# A minibinder against archaeal SRP19

The target is the signal recognition particle 19 kDa protein (SRP19) of a Thermoprotei archaeon: MKGRDYLVIWPVYFDLNRSRSEGRKVAKKYAIPNPSLRDLVEAIKKLGLEHIVEENKYYPKFWWLYKGRVLVKKREPKSKLLKKIGEILRSSYELSGKRK

The starting design was a 69-residue minibinder: GPYTEELMQKQIAMFEEAKAKLRRGEITEDEFMAVMRQIAAELPEDLRAEFLEFGRNFIEQVREARRRQ

Structure prediction before any mutation:
Amino acid sequence: MKGRDYLVIWPVYFDLNRSRSEGRKVAKKYAIPNPSLRDLVEAIKKLGLEHIVEENKYYPKFWWLYKGRVLVKKREPKSKLLKKIGEILRSSYELSGKRK
Amino acid sequence: GPYTEELMQKQIAMFEEAKAKLRRGEITEDEFMAVMRQIAAELPEDLRAEFLEFGRNFIEQVREARRRQ
Repeated sequence: MKGRDYLVIWPVYFDLNRSRSEGRKVAKKYAIPNPSLRDLVEAIKKLGLEHIVEENKYYPKFWWLYKGRVLVKKREPKSKLLKKIGEILRSSYELSGKRK
Repeated sequence: GPYTEELMQKQIAMFEEAKAKLRRGEITEDEFMAVMRQIAAELPEDLRAEFLEFGRNFIEQVREARRRQ
């Protein structure tokens, strides 16, 4: 693949409380309870990635739960990027003292 | 009937307006939940309870925000 596209990243991708058919895209060990758009943006910033925040986009099916998404400049396969984001989300969640 | 993009956007608009009105005190909690029930009736049946619970939790969030003022 060539060109520099943006990957669409939704908070639901990292939601421990969702099945894969409901939108989770990482293994549960890379997921957190109730990931927010803010959590996602902070993780992406920690990776130093060029990104655009779209606050007024709604995730289909569960639109009342997942407002907002992040467009991340593609520099690696999406699956690899999602794992990196998930690792940061898990680490930040554990350091914050939030449990389960 | 299938759940369409047009229906979803209409429901989003109703939902956002109802939340804003509740925050501003322009409708009562009962009026807010009536709107939530109207939206829920058009959702797939297996999602209705979760949506309505979200509505009730939103009311509590507004109550807590007012107590902190």

The site comprised the target's helical residues Trp63, Trp64 and Leu65, with Arg18, Tyr58 to Phe62 and Lys67 in surrounding loops. The binder's first helix lay mainly against Tyr58 and Trp63, and its third against Trp64 and its neighbours. The binder's Tyr3 and Leu43, both in loops, and Ile39, in the second helix, added further contacts.

All structures and changes in binding described here were computed, and none was measured. Each round made two substitutions in the best design so far, initially the starting design, and was judged against it. Substitutions were carried forward only where stated.

## The edges of the site

Round 1 combined Ile12Val with Glu50Asp, and predicted affinity fell. In the first helix, valine still lay against the target's Tyr58 and Trp63, though with one carbon fewer. In the third, Glu50 had formed a salt bridge with the target's Arg18, whereas aspartate only grazed Arg18 and Trp64. Shorter reach at either position could explain the loss.

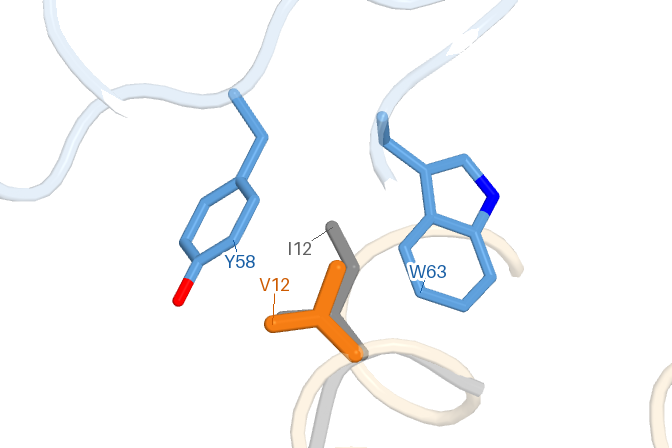
Ile12Val beside Tyr58 and Trp63, with the old side chain in gray, the new one in orange and target residues in blue. These views use one predicted model apiece and draw its polar contacts as dashes; a bond that most other predictions lack is treated as absent in the text.

In round 2, Gln11Asn and Leu47Met were together predicted to be neutral. Asparagine in the first helix kept glutamine's contact with the target's Trp63, and methionine in the third covered the target's Lys61, Phe62 and Trp64 as leucine had. The hydrogen bond from the binder's Tyr3 to Trp63 disappeared, suggesting that it was not essential.

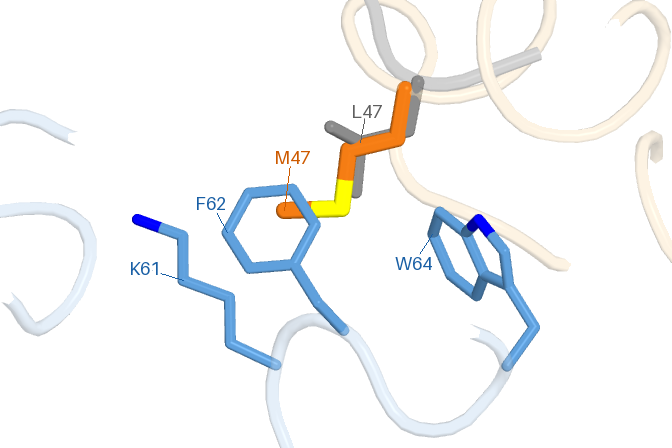
Leu47Met with the target's Lys61, Phe62 and Trp64.

Round 3 paired Leu47Ile with Glu50Asp, and the modelled interface deteriorated. Isoleucine stayed against the target's Phe62 and Trp64 but no longer reached Lys61. This time aspartate held the salt bridge to the target's Arg18, so a broken bridge was not the explanation. A less favorable bridge geometry, or isoleucine's branching close to the helix backbone, may have been responsible.

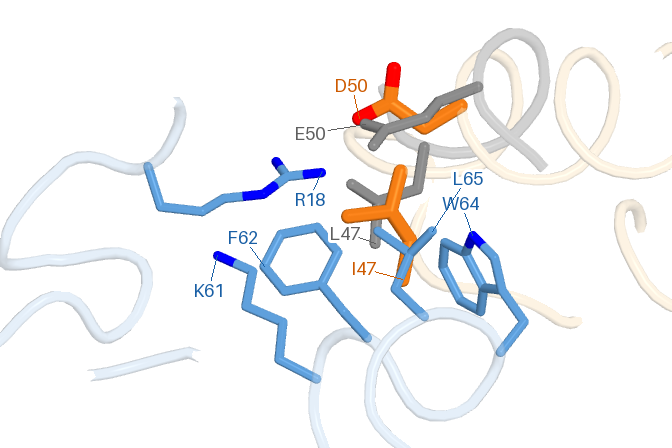
Leu47Ile and Glu50Asp among the target's Arg18, Lys61, Phe62, Trp64 and Leu65.

## The aromatic surface from Tyr58 to Trp64

Met8Trp and Gln11Arg, in round 4, brought a large predicted loss. Both positions lay in the first helix and had touched the target's Trp63, with Met8 also meeting Pro60. The variant could not be placed reliably on the target, so its contacts were unknown. Two larger side chains beside the same ring may have crowded it.

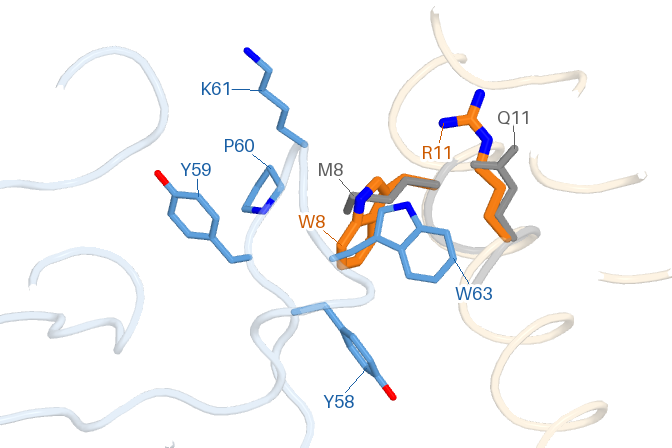
Met8Trp and Gln11Arg, laid onto the earlier design's pose, near the target's Tyr58 to Lys61 and Trp63.

Round 5 introduced Glu16Gln and Phe51Leu, which were expected to reduce affinity. Glutamine preserved the first helix's hydrogen bond to the target's Tyr58 but gave up the packing against it. In the third helix, Phe51 had spanned the target's Trp63 and Trp64, while leucine reached only Trp64. The binder's Glu50 also came close to the target's Glu22, a potentially repulsive pairing.

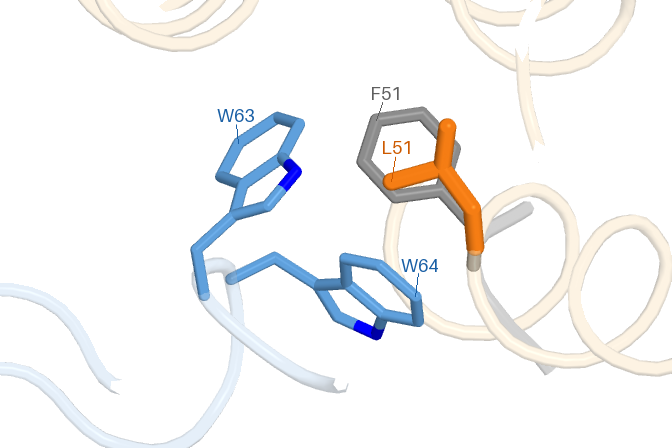
Phe51Leu next to the target's Trp63 and Trp64.

Predicted affinity was essentially unchanged by Glu16Trp and Phe54Tyr in round 6. Tryptophan also hydrogen-bonded to the target's Tyr58 without the earlier packing, and tyrosine in the third helix retained phenylalanine's contacts with the target's Trp64 and Leu65. Unless opposing effects cancelled, position 16 did not need a charge, which pointed toward Phe51Leu as the likelier cost in round 5.

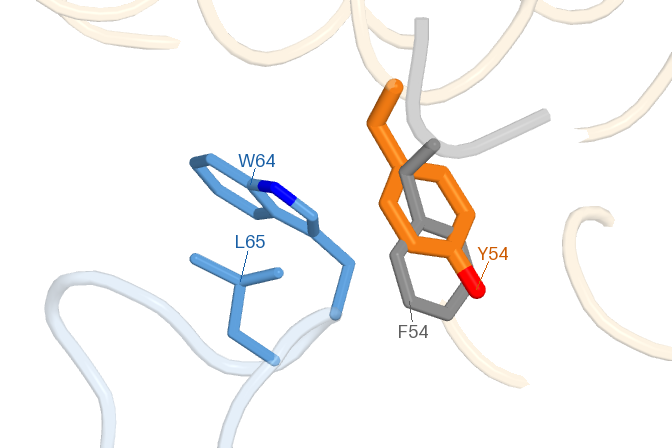
Phe54Tyr alongside the target's Trp64 and Leu65.

With Ile12Thr and Glu50Trp in round 7, predicted affinity fell steeply, and no dependable binding arrangement emerged. Threonine put a hydroxyl where isoleucine had offered hydrocarbon to the target's Tyr58 and Trp63. Tryptophan removed the charge that had paired with the target's Arg18. Either change could plausibly have unsettled the complex.

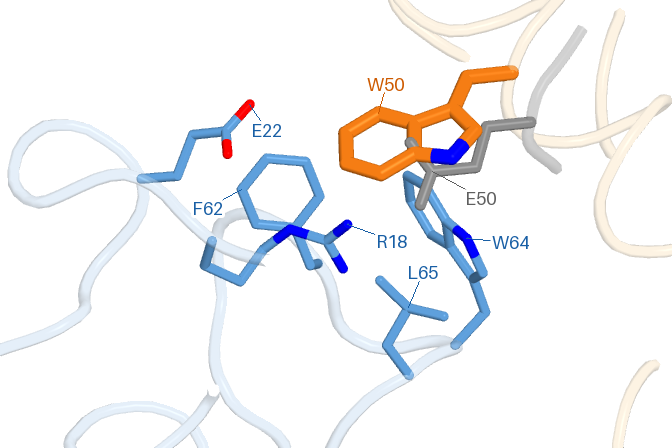
Glu50Trp with the target's Arg18, Glu22, Phe62, Trp64 and Leu65.

Round 8 tested Ile12Pro with Phe51Trp, a pair predicted to be strongly deleterious. The position of the binder on the target was again uncertain. Proline lacks the backbone hydrogen that a helix needs, so it may have distorted the segment facing the target's Tyr58 and Trp63. Tryptophan meanwhile added bulk where Phe51 had met both target tryptophans.

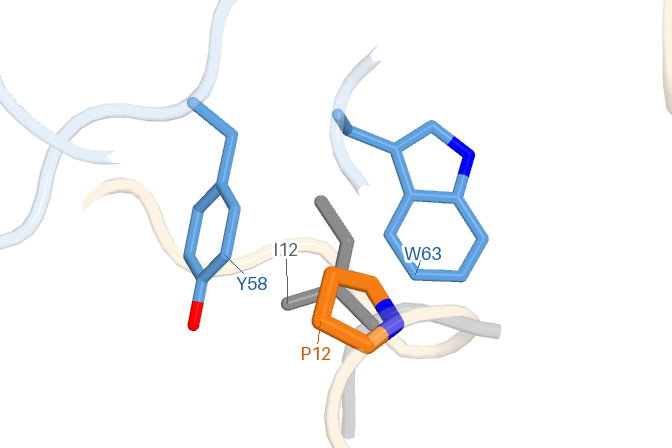
Ile12Pro near the target's Tyr58 and Trp63.

## Around Trp63 and Trp64

Round 9 coupled Tyr3Asp with Phe51Trp and gave a predicted loss. Aspartate made no lasting target contact in place of tyrosine's hydrogen bond to Trp63. Trp51 touched both target tryptophans, but the binder's Phe15 lost Trp64, its Ile39 lost Trp63, and its Glu16 lost the bond to Tyr58. A new hydrogen bond from the binder's Gln11 to Trp63 did not compensate. The larger ring may have displaced its neighbours, although the milder outcome suggested that proline had contributed heavily in round 8.

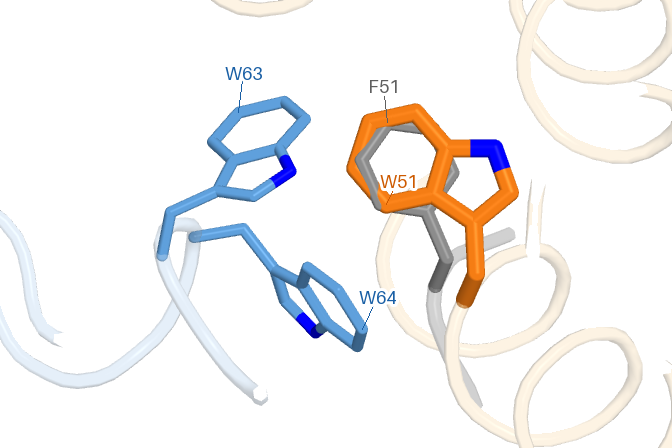
Phe51Trp against the target's Trp63 and Trp64.

The modelled interface deteriorated in round 10, with Phe15Trp and Ile39Val. Trp15 in the first helix still met the target's Trp63 and Trp64, and Val39 in the second still met Trp63. The binder's Tyr3 lost its hydrogen bond, but that had also happened in the neutral round 2. The contacts therefore offered no clear explanation.

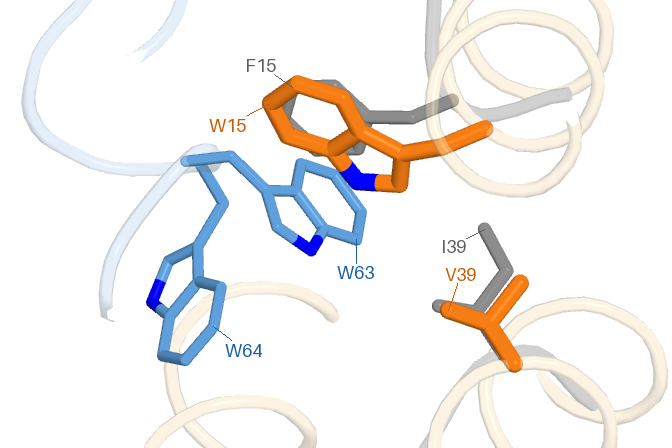
Phe15Trp and Ile39Val around the target's Trp63 and Trp64.

Leu43Val and Phe51His, in round 11, were expected to reduce affinity greatly. Leu43 had rested against the target's Trp64 from a binder loop, whereas valine merely brushed Trp63. Histidine kept both of Phe51's tryptophan contacts, but with a smaller, more polar ring. The binder's Glu50 gained contact with the target's Phe62, yet the tryptophans had probably lost too much hydrophobic cover.

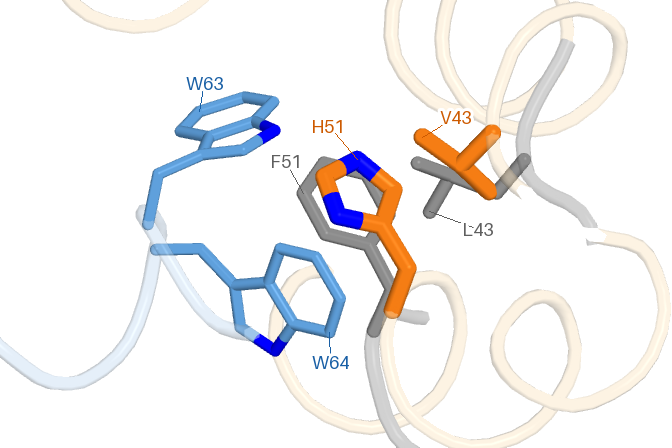
Phe51His and Leu43Val beside the target's Trp63 and Trp64.

Round 12 made Gln11His and Asp30Glu, and predicted affinity rose. Histidine lay against the target's Trp63 as glutamine had, and its flat ring may have suited the indole better. Position 30, in the second helix, had no persistent target contact before or after. That made His11 the more plausible contributor, though it was not tested alone. Both substitutions were carried forward in the new best design so far.

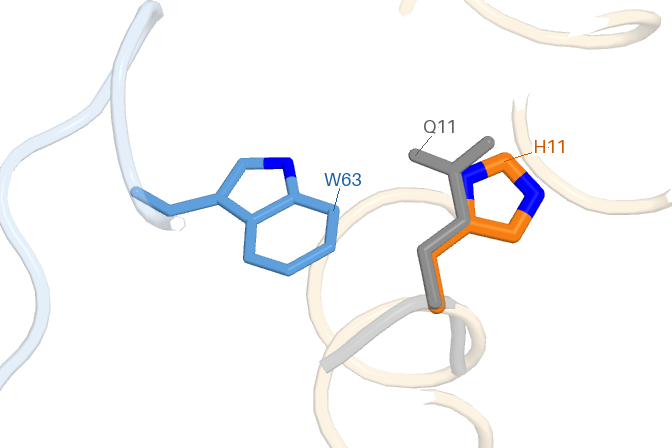
Gln11His next to the target's Trp63.

## Along the loop from Tyr58 to Phe62

In round 13, Leu47Arg and Phe54Leu were predicted to be deleterious. Arginine hydrogen-bonded to the backbone of the target's Lys61 and still touched Lys61 and Trp64, but it left Phe62 and brought two positive charges close together. Leu54 retained the target's Trp64 and Leu65 without an aromatic ring. Repulsion or thinner packing may have outweighed the new bond.

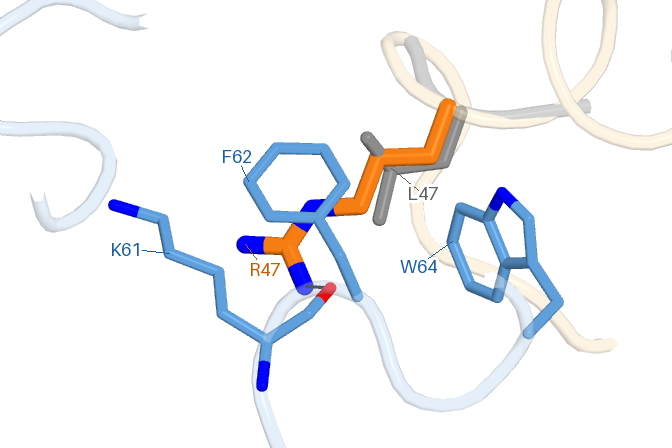
Leu47Arg with the target's Lys61, Phe62 and Trp64.

Met8Tyr with Leu43Ile produced a large predicted loss in round 14, and the binder's placement could not be established. Tyrosine replaced a flexible chain with a rigid ring beside the target's Pro60 and Trp63. Isoleucine, like valine earlier, branched nearer the backbone than the leucine that had reached the target's Trp64. Both were changes of shape that may have fitted poorly.

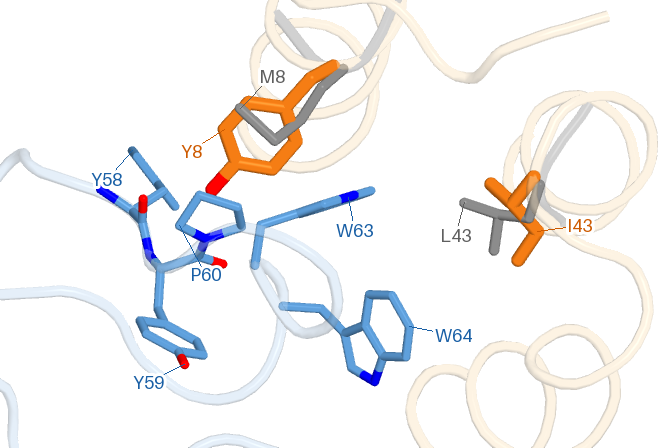
Met8Tyr and Leu43Ile, laid onto the earlier design's pose, near the target's Tyr58 to Pro60, Trp63 and Trp64.

Round 15 joined Met8Phe to Glu16Asp, and the modelled interface deteriorated sharply. Phenylalanine kept the target's Pro60 and Trp63 and additionally reached Tyr58. Aspartate held the hydrogen bond to Tyr58 but lost the packing, as tryptophan had in the neutral round 6. These contacts did not account for so large a loss, and touching more of the target was no guarantee of a better fit.

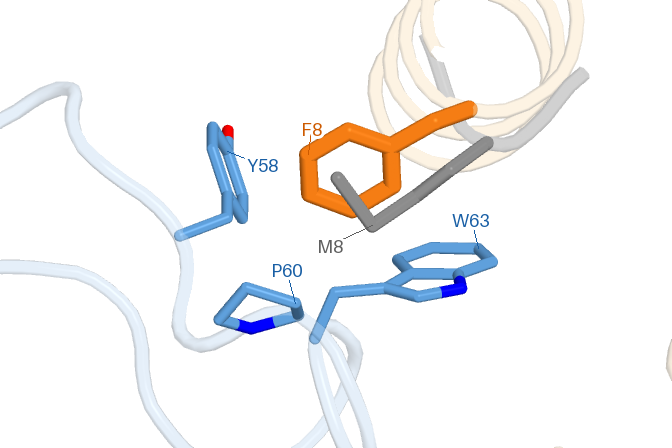
Met8Phe among the target's Tyr58, Pro60 and Trp63.

For Ile12Trp and Leu43Glu, in round 16, predicted affinity dropped far, leaving no trustworthy model of the complex. Tryptophan may have been too large for isoleucine's place against the target's Tyr58 and Trp63. Glutamate introduced a charge where leucine had covered the target's Trp64, and burying an unpaired charge is generally costly.

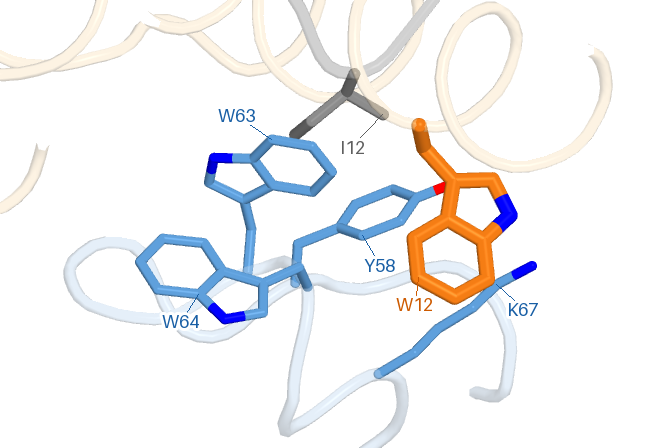
Ile12Trp with the target's Tyr58, Trp63, Trp64 and Lys67.

Round 17 tried Met8Tyr with Glu50Leu, which were predicted to be strongly deleterious. Tyrosine retained the target's Pro60 and Trp63 and added a hydrogen bond to the backbone of Tyr58. Leucine exchanged the salt bridge with the target's Arg18 for packing against Phe62 and Trp64. The new contacts apparently could not offset the missing charge pair, a ring at position 8, or both.

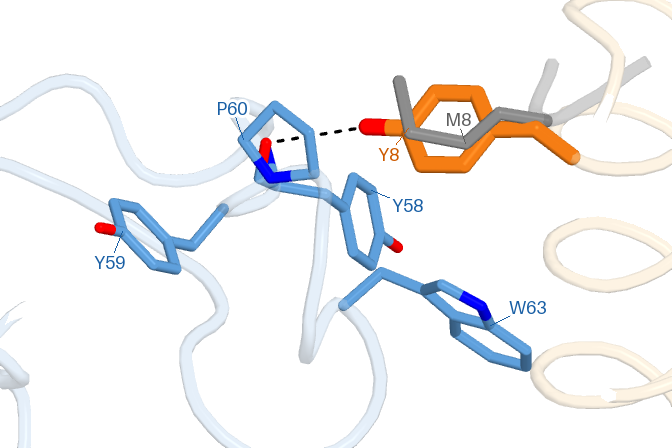
Met8Tyr near the target's Tyr58, Tyr59, Pro60 and Trp63.

A large predicted loss followed Met8Leu and Phe15Ile in round 18. Both new side chains kept the target's Trp63, but Leu8 no longer reached Pro60 and Ile15 no longer reached Trp64. The binder's Glu16 also lost its bond to Tyr58, and its Phe54 lost Leu65. Shorter reach from the first helix seemed to have loosened the interface on both sides.

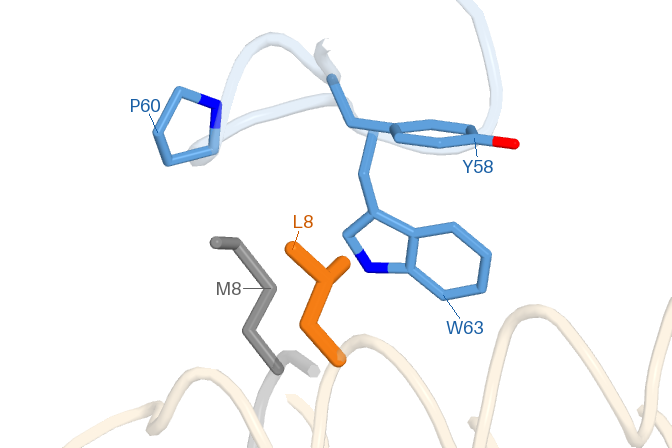
Met8Leu beside the target's Tyr58, Pro60 and Trp63.

Round 19 combined Leu47Gln with Ala49Arg, and the modelled interface improved. Glutamine gave up the target's Lys61 but stayed against Phe62 and Trp64 and hydrogen-bonded to the Phe62 backbone. Unlike arginine in round 13, it made its backbone bond without placing a positive charge near Lys61, which may explain the gain. Position 49, also in the third helix, had no stable target contact before or after, though an indirect contribution remained possible. The binder's Ile39 lost contact with Trp63. Both substitutions were kept.

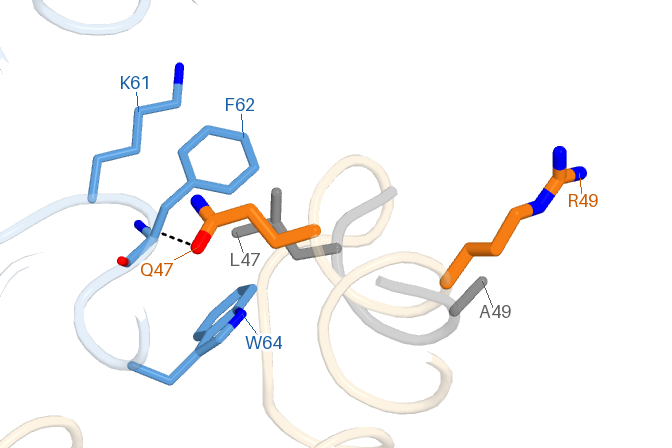
Leu47Gln and Ala49Arg, shown with the target's Lys61, Phe62 and Trp64.

## The interface as a whole

The best design overall was that of round 19, carrying Gln11His, Asp30Glu, Leu47Gln and Ala49Arg. Its complex was modelled with confidence, and its predicted affinity was far above that of the starting design.

Final sequence: GPYTEELMQKHIAMFEEAKAKLRRGEITEEEFMAVMRQIAAELPEDQRREFLEFGRNFIEQVREARRRQ

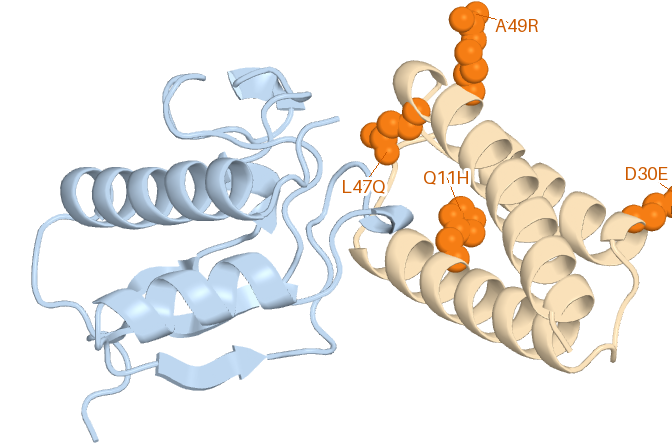
The final complex, with the target in pale blue, the binder in pale orange and side chains that differ from the start as orange spheres.

Because substitutions always came in pairs, preferences at single positions remain inferences. The predictions favor a closely fitted hydrophobic cover for the target's Trp63 and Trp64. On the binder, that means phenylalanines at 15 and 51 spanning both rings, leucine at 43 against Trp64, isoleucine at 12 against Tyr58 and Trp63, and flexible methionine at 8 reaching Pro60. Every variant that altered one of these five positions gave a predicted loss, even when contacts were added.

Around that core, the predictions favor histidine at binder position 11 against Trp63, an uncharged amide at 47 bonding to the Phe62 backbone, and glutamate at 50 to pair with Arg18. Position 16 appeared to accept a different hydrogen-bonding partner for Tyr58, and position 54 either phenylalanine or tyrosine against Trp64 and Leu65. The predictions weigh against aromatic rings at 8, proline in the first helix, smaller, bulkier or more polar replacements in the hydrophobic core, a shortened or missing acid at 50, and a positive charge beside the target's Lys61.